# Side-chain replacements in a nanobody designed against a DUF3870 protein

An aspartate in a helical stretch marked the chosen site on the target, a DUF3870 domain-containing protein from Desulfovibrionaceae. The binder was a 117-residue nanobody (VHH), numbered here sequentially rather than by an antibody scheme. All structures and all effects on binding came from computation, and none was measured.

Target sequence: MSNTSESCILIGGYAQPPKETAANFAYSILSCQLLINKKSHCVVHCHFNTISPLTSEYLNDMIFGYCFDNPIDPLLEKIQSHMYLSITSSVVHALRNAQERFKQIEIPD

Starting nanobody: EVQLVESGGGLVQTGGSLRLSCTASGSISSIGLRGWYRQVPGTQYELVAGIRKFLLNNYEDSVKGRFTISRDNAKNTLYLQMNSLKPEDTGMYYCAGFVRRRFIASWGQGTQVTVSS

A model of the two together, with the target as the first chain:
């Protein structure tokens, strides 16, 4: 059986802000959506609901090729070393949340 | 429907070179060829090399300095130049792309690379 095209799954992850603000009248949720190849378990596309499209495109560039069968920490460390934004810790949390969801969808057989 | 076809694999001695090609065909002109993955027998898939927009191209640590990824958008073709091949590079190599308009990810059938000692 040859491998031509594979369906993907869409996995979401979210994070609340890492700390409540002193100004604290707003509550926001950062979310990510990862399109993952069902056979390889690798991210082929991702999107974050960041205000700037540049931020989401940059993250897509960094996350493309991550395979969920591998440890996630090297990816998260690379993100932290290249992104100096107020939301960087929220990005890390959203990705861990997505990883946990991925583990749940593989449980039964 | 978009189809990806990998070619250029084969049997080669340690220290040799191969050039992999991946050509996209079909009715969709906007496919973005993104990178090469491999599966070494008995292991998980790993990214070998990826084209990047904002950063230098991505390479798996064990292939840095030996492999070079390139893309020819006019020919809808992605290349992987593989030099100084080692037995541990043996595996099935796949090209991956994404069609943004259709939200379709695509992988080819793969091309076998076998490096003998």

In the starting model, that aspartate, target D61, formed hydrogen bonds with the backbone of binder K53 and F54 in CDR2. The same loop lay against target L54, E57, Y58 and M62. CDR3 met the target's strands at L35, V44 and H45, while CDR1 reached target F64 in a loop and the framework covered the surface around target S40, C42 and G65. Each variant was built on, and compared with, the best design up to that point, termed the template.

## CDR2 and its neighbouring loops

The variant F54Y/F98S/A105N/S106K had weaker predicted binding than the starting design. Binder F54 had rested on target L54, E57, Y58 and D61, binder F98 on target L35 and H45, and binder A105 on target V44, whereas S106 only grazed the target. All the new side chains were more polar, which may have suited these partly hydrophobic surfaces poorly. No reliable pose was obtained, and no single replacement could be blamed.

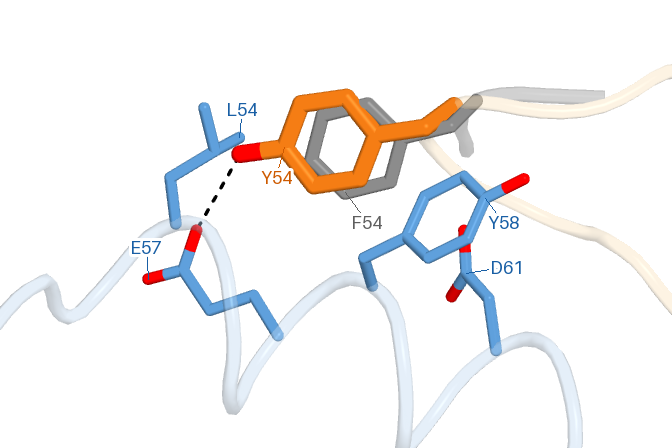
F54Y beside target L54, E57, Y58 and D61, with the old side chain in gray, the new one in orange and target residues in blue. Each close-up shows one of several predicted models, with close polar atoms joined by dashes; the description keeps to bonds found in a majority of the models.

F54R/N58K was also expected to hurt binding. It exchanged the ring lying on the target helix for a flexible cation and added another positive charge at binder position 58, where asparagine had only brushed target K78. The model could not place this variant with confidence, leaving no new contacts to explain the result.

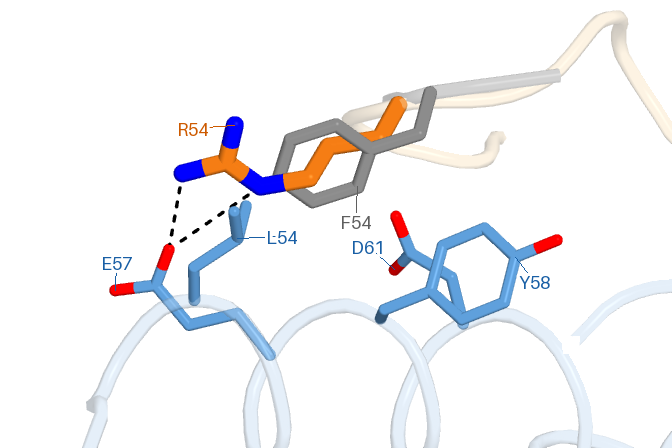
F54R with target L54, E57, Y58 and D61.

With L33P, predicted binding was stronger, and this variant became the template. Neither leucine nor proline at this CDR1 position made a lasting contact with the target. However, the adjacent binder R34 gained a salt bridge to target D61, and the backbone of binder L55 gained a hydrogen bond to the same aspartate. Proline restricts the backbone, so it may have acted indirectly by settling the loops around D61.

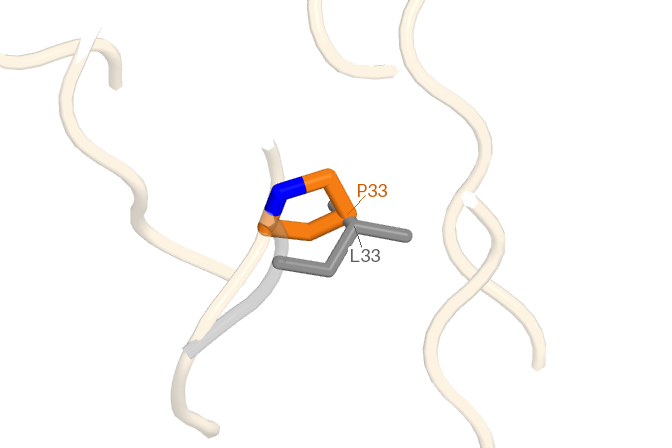
L33P, with no target residue near enough to be drawn.

## CDR3 and the target strands

F98L/I104Y weakened predicted binding. At binder position 98, leucine kept the contact with target H45 but no longer reached target L35. At position 104, where isoleucine had scarcely met target E6, tyrosine lay against target T4 and S5. Contact with the target's N-terminal end may have been a poor substitute for a ring spanning the strands, although the replacements were not tested separately.

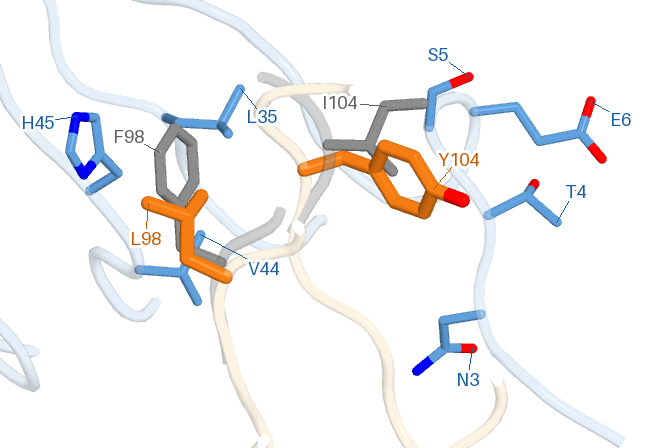
I104Y and F98L with target N3, T4, S5, E6, L35, V44 and H45.

For R52T/F98Y, predicted binding again fell below that of the template. Binder Y98 covered target L35 and H45 as phenylalanine had. Binder T52 still touched target D61 but lacked the arginine's hydrogen bond to its backbone, and binder L55 also lost its backbone bond to D61. A looser hold on the aspartate may have outweighed both a new bond from binder R34 to the backbone of target N60 and the removal of a positive charge near target K78.

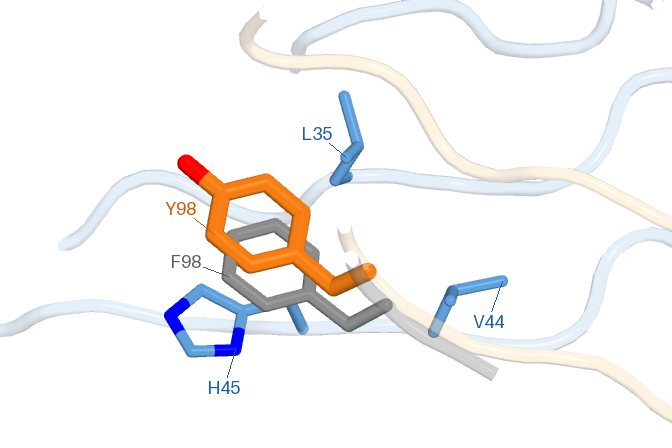
F98Y with target L35, V44 and H45.

## Around target D61 and F64

N58K on its own was expected to help, and it was carried forward. The binder's asparagine had made only marginal contact with target F64. Lysine lay along that ring and formed hydrogen bonds to the backbone of target D61, M62 and F64. This suited the end of a helix, where exposed carbonyl oxygens readily accept an ammonium group. Binder L47 and R52 also gained contact with F64, and binder A105 a backbone bond to target S7, although binder F54 and L55 gave up some packing on the helix.

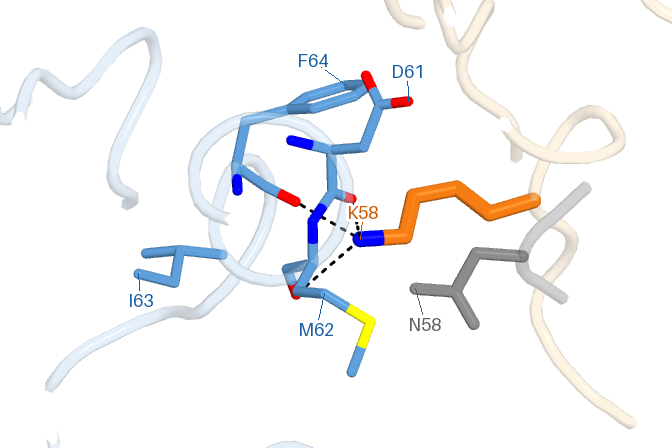
N58K with target D61, M62, I63 and F64.

The variant K53L/A96L showed much weaker predicted binding. Binder L53 retained the backbone bond to target D61 but lost the lysine's packing and salt bridge with target E57. Binder L96 touched target V44, as alanine had. Although CDR2 regained some helix contacts, binder Y37 and Q44 parted from target G65 and D69, and binder R52 from target F64. The cause could have been the missing polar partner for E57, extra bulk at position 96 displacing the framework, or both.

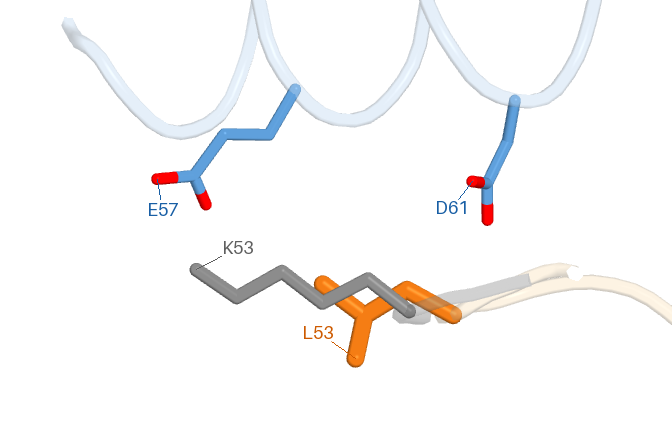
K53L with target E57 and D61.

## Lightly engaged positions in CDR2 and CDR3

F103L left predicted binding essentially unchanged, and the template was retained. The binder's phenylalanine had only skimmed target L35, and leucine made no persistent contact. Small gains in packing by binder F54, L55 and W107 came with the loss of binder L47 from target F64. The ring at position 103 therefore appeared dispensable.

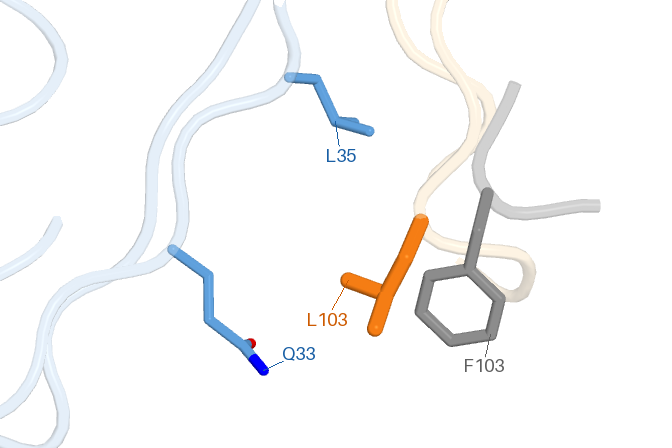
F103L with target Q33 and L35.

G50W was expected to hurt binding severely. Binder G50 had been just within reach of target F64, and the tryptophan variant yielded no dependable pose. With binder L47, R52 and K58 already gathered around F64, there was probably no room for an indole.

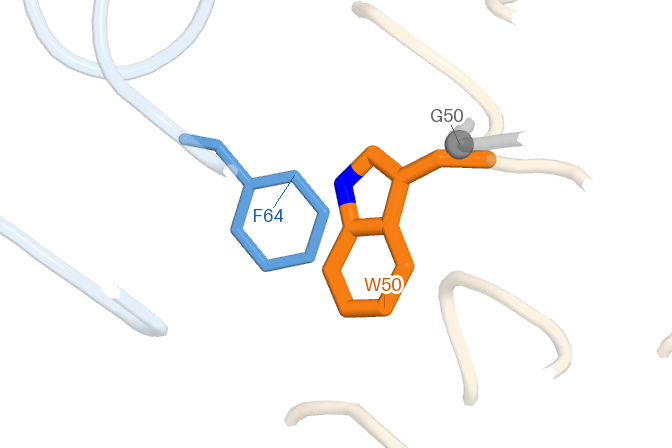
G50W with target F64.

Replacing another binder glycine, in G97L, gave weaker predicted binding. Leucine made no more contact with target V44 than the faint one glycine had, and binder K58 lost its packing on target F64. The local contacts did not explain this, though a side chain here may have altered the shape of CDR3.

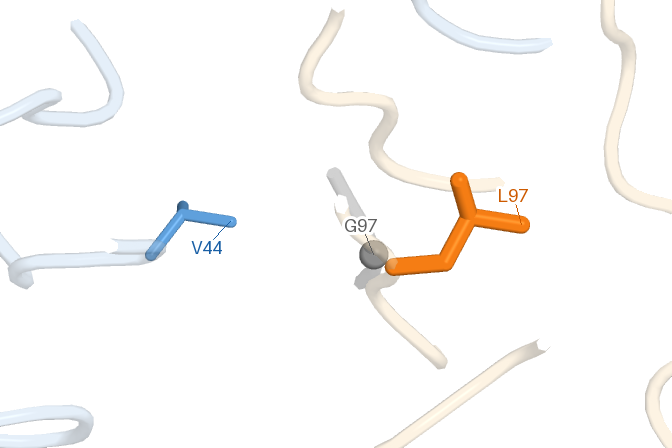
G97L with target V44.

## CDR2 along the target helix

K53N/F54W made no appreciable difference to predicted binding and was not adopted. Binder N53 kept the backbone bond to target D61 but lost the salt bridge to target E57. Binder W54 extended the ring's coverage from target L54 and E57 to Y58 and D61. The broader packing may have offset the lost charge pair, and the result showed that the salt bridge from position 53 was not essential in the model.

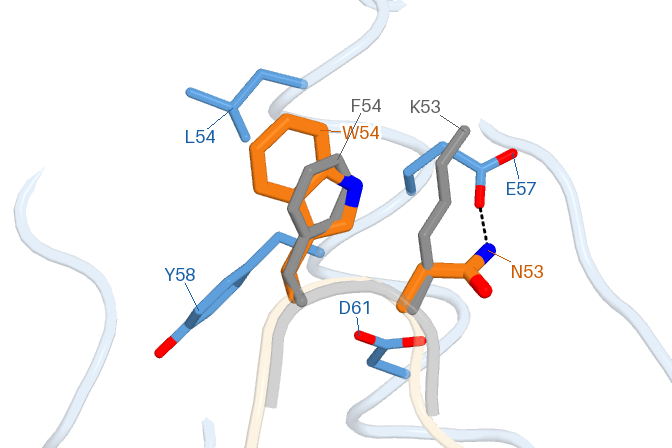
F54W and K53N with target L54, E57, Y58 and D61.

Predicted binding was stronger for K53H/F98Y, which became the template. Binder H53 made a hydrogen bond to target E57 in place of the salt bridge and preserved the backbone bond to target D61. Binder Y98 kept the ring on target L35 and H45. In the framework, binder Y94 gained a hydrogen bond to target K39, and binder W107 reached target V44. Since F98Y had earlier appeared in a variant with weaker predicted binding, its own contribution remained uncertain.

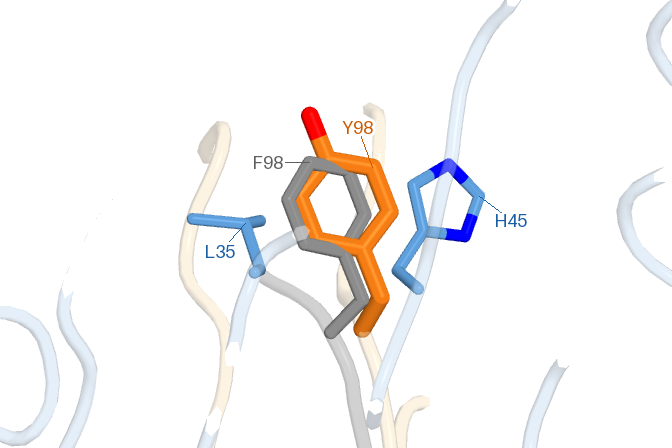
F98Y with target L35 and H45.

R52T/L56G/F103G/I104V strengthened predicted binding further, and all four replacements were kept. Binder T52 maintained the arginine's packing on target D61 and F64. Binder positions 56 and 103 had no stable contact before or after, and V104 dropped the isoleucine's contact with target T4. Binder L55 gained packing on target D61 and M62, while binder Y37 lost a bond to the backbone of target V43. Smaller side chains may have let CDR2 sit closer. Unlike in the earlier R52T variant, binder K58 now bonded to the D61 backbone, perhaps making the arginine unnecessary.

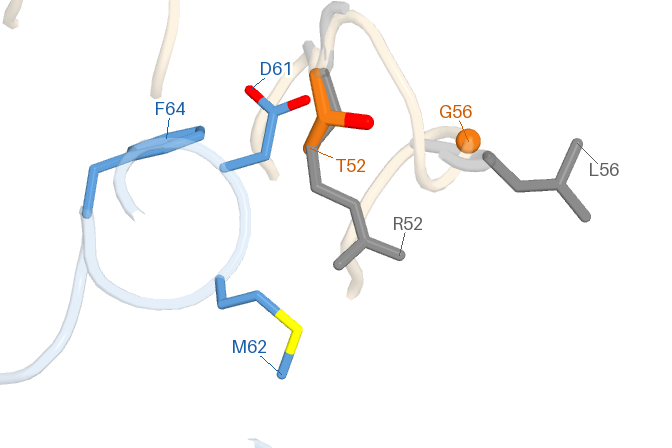
R52T and L56G with target D61, M62 and F64.

With T52D/Y98N, predicted binding was far weaker. Binder T52 had lain against target D61 and F64, and binder Y98 across target L35 and H45, but no trustworthy pose emerged for the variant. An aspartate beside D61 would be expected to repel it, and asparagine offered no ring for the strands. Either could have accounted for the loss.

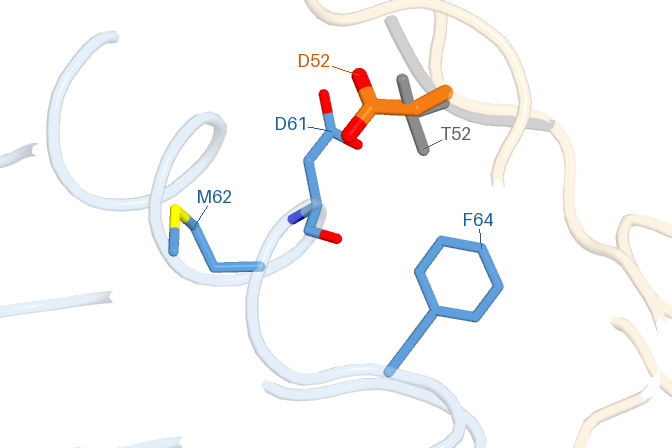
T52D with target D61, M62 and F64, the variant being superimposed on the earlier design's pose.

R34N/F54R was expected to help, and it replaced the template. Binder N34 stayed against target F64 but gave up the salt bridge to target D61. Binder R54 lost the ring's contact with target Y58, yet kept its packing on target L54 and its backbone bond to D61, and formed a salt bridge with target E57. Arginine can serve both roles through its aliphatic stem and charged tip. F54R had fared poorly when binder R34, R52 and K53 were all present, so it may have needed less positively charged surroundings, though this was not tested directly.

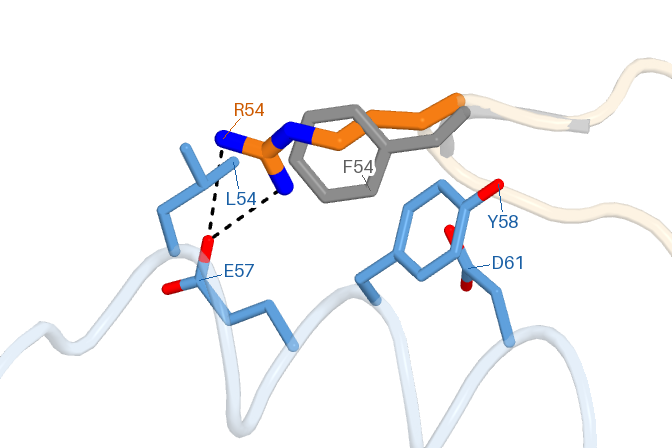
F54R with target L54, E57, Y58 and D61.

The single replacement K58M sharply weakened predicted binding. Binder K58 had packed on target F64 and bonded to the backbone of target D61 and F64, whereas the methionine variant could not be positioned reliably. Methionine is similarly long and flexible but has no ammonium group. Together with N58K, this suggested that both the reach and the charged tip of lysine mattered.

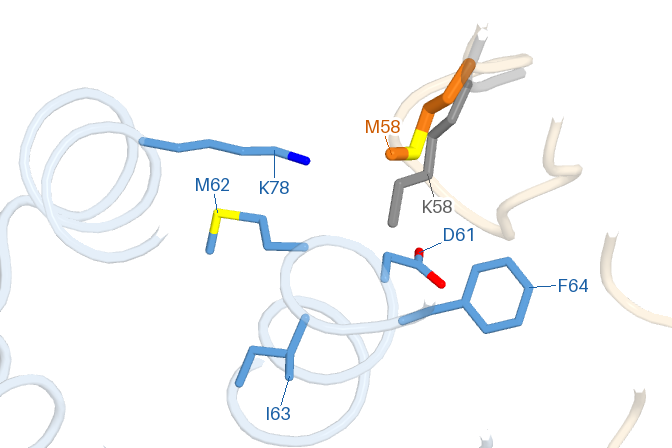
K58M with target D61, M62, I63, F64 and K78.

T52I/L55I/A96V/S106N likewise gave much weaker predicted binding. In the template, binder T52 had touched target D61 and F64, binder L55 had covered target Y58, D61 and M62, and binder A96 and, marginally, S106 had met target V44. No convincing pose remained. Added bulk or altered branching may have disturbed these close fits, but the individual effects could not be separated.

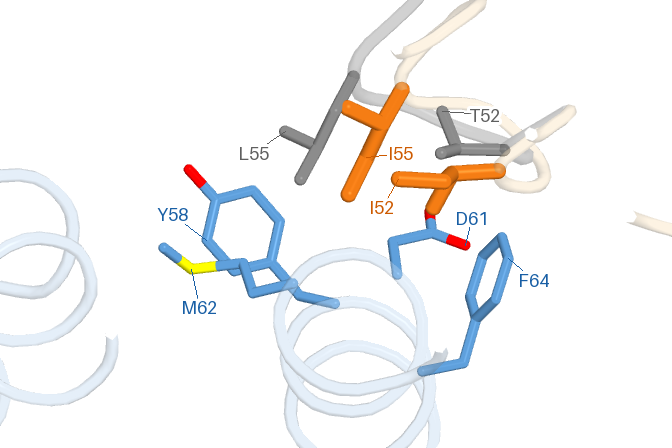
L55I and T52I with target Y58, D61, M62 and F64, the variant being superimposed on the earlier design's pose.

## The interface as a whole

The best design was the template established by R34N/F54R. It differed from the start by L33P/R34N/R52T/K53H/F54R/L56G/N58K/F98Y/F103G/I104V, had far stronger predicted binding, and was modelled with a confident interface.

Final nanobody: EVQLVESGGGLVQTGGSLRLSCTASGSISSIGPNGWYRQVPGTQYELVAGITHRLGNKYEDSVKGRFTISRDNAKNTLYLQMNSLKPEDTGMYYCAGYVRRRGVASWGQGTQVTVSS

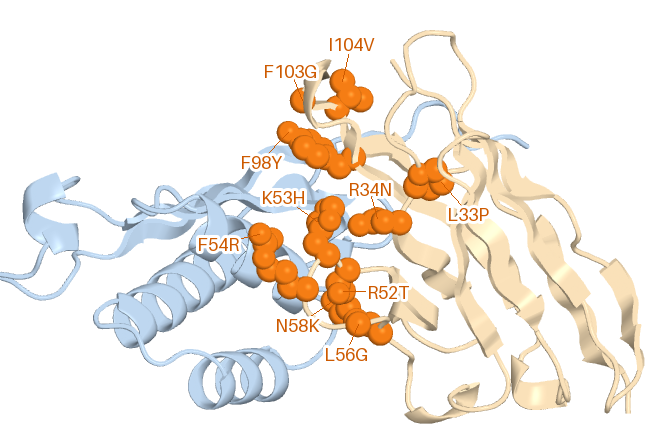
The final complex, with the target in pale blue, the binder in pale orange and the side chains that differ from the start as orange spheres.

The predictions favored a CDR2 loop whose backbone, at binder positions 53 and 54, bonded to target D61. The clearest side-chain preference was for lysine at binder position 58, lying along target F64 and bonding to the nearby backbone. Proline at binder position 33 was also favored on its own, apparently indirectly. Within combinations, the models favored threonine at binder position 52, histidine at 53, and arginine at 54, paired with asparagine at 34, to meet target L54 and E57. Binder L55 provided hydrophobic cover for target Y58 and M62.

On the target's strands, the favored designs kept an aromatic ring at binder position 98 over target L35 and H45, and alanines at 96 and 105 against target V44. The framework's Y37, Q44, Y45, L47 and W107 completed the interface, while binder positions 56, 103 and 104 tolerated smaller residues. The predictions argued against bulky replacements for binder G50 and G97 and against removing the charged tip of K58. Less directly, they disfavored an acid at position 52 beside target D61, a larger residue at 96, and loss of the ring at 98.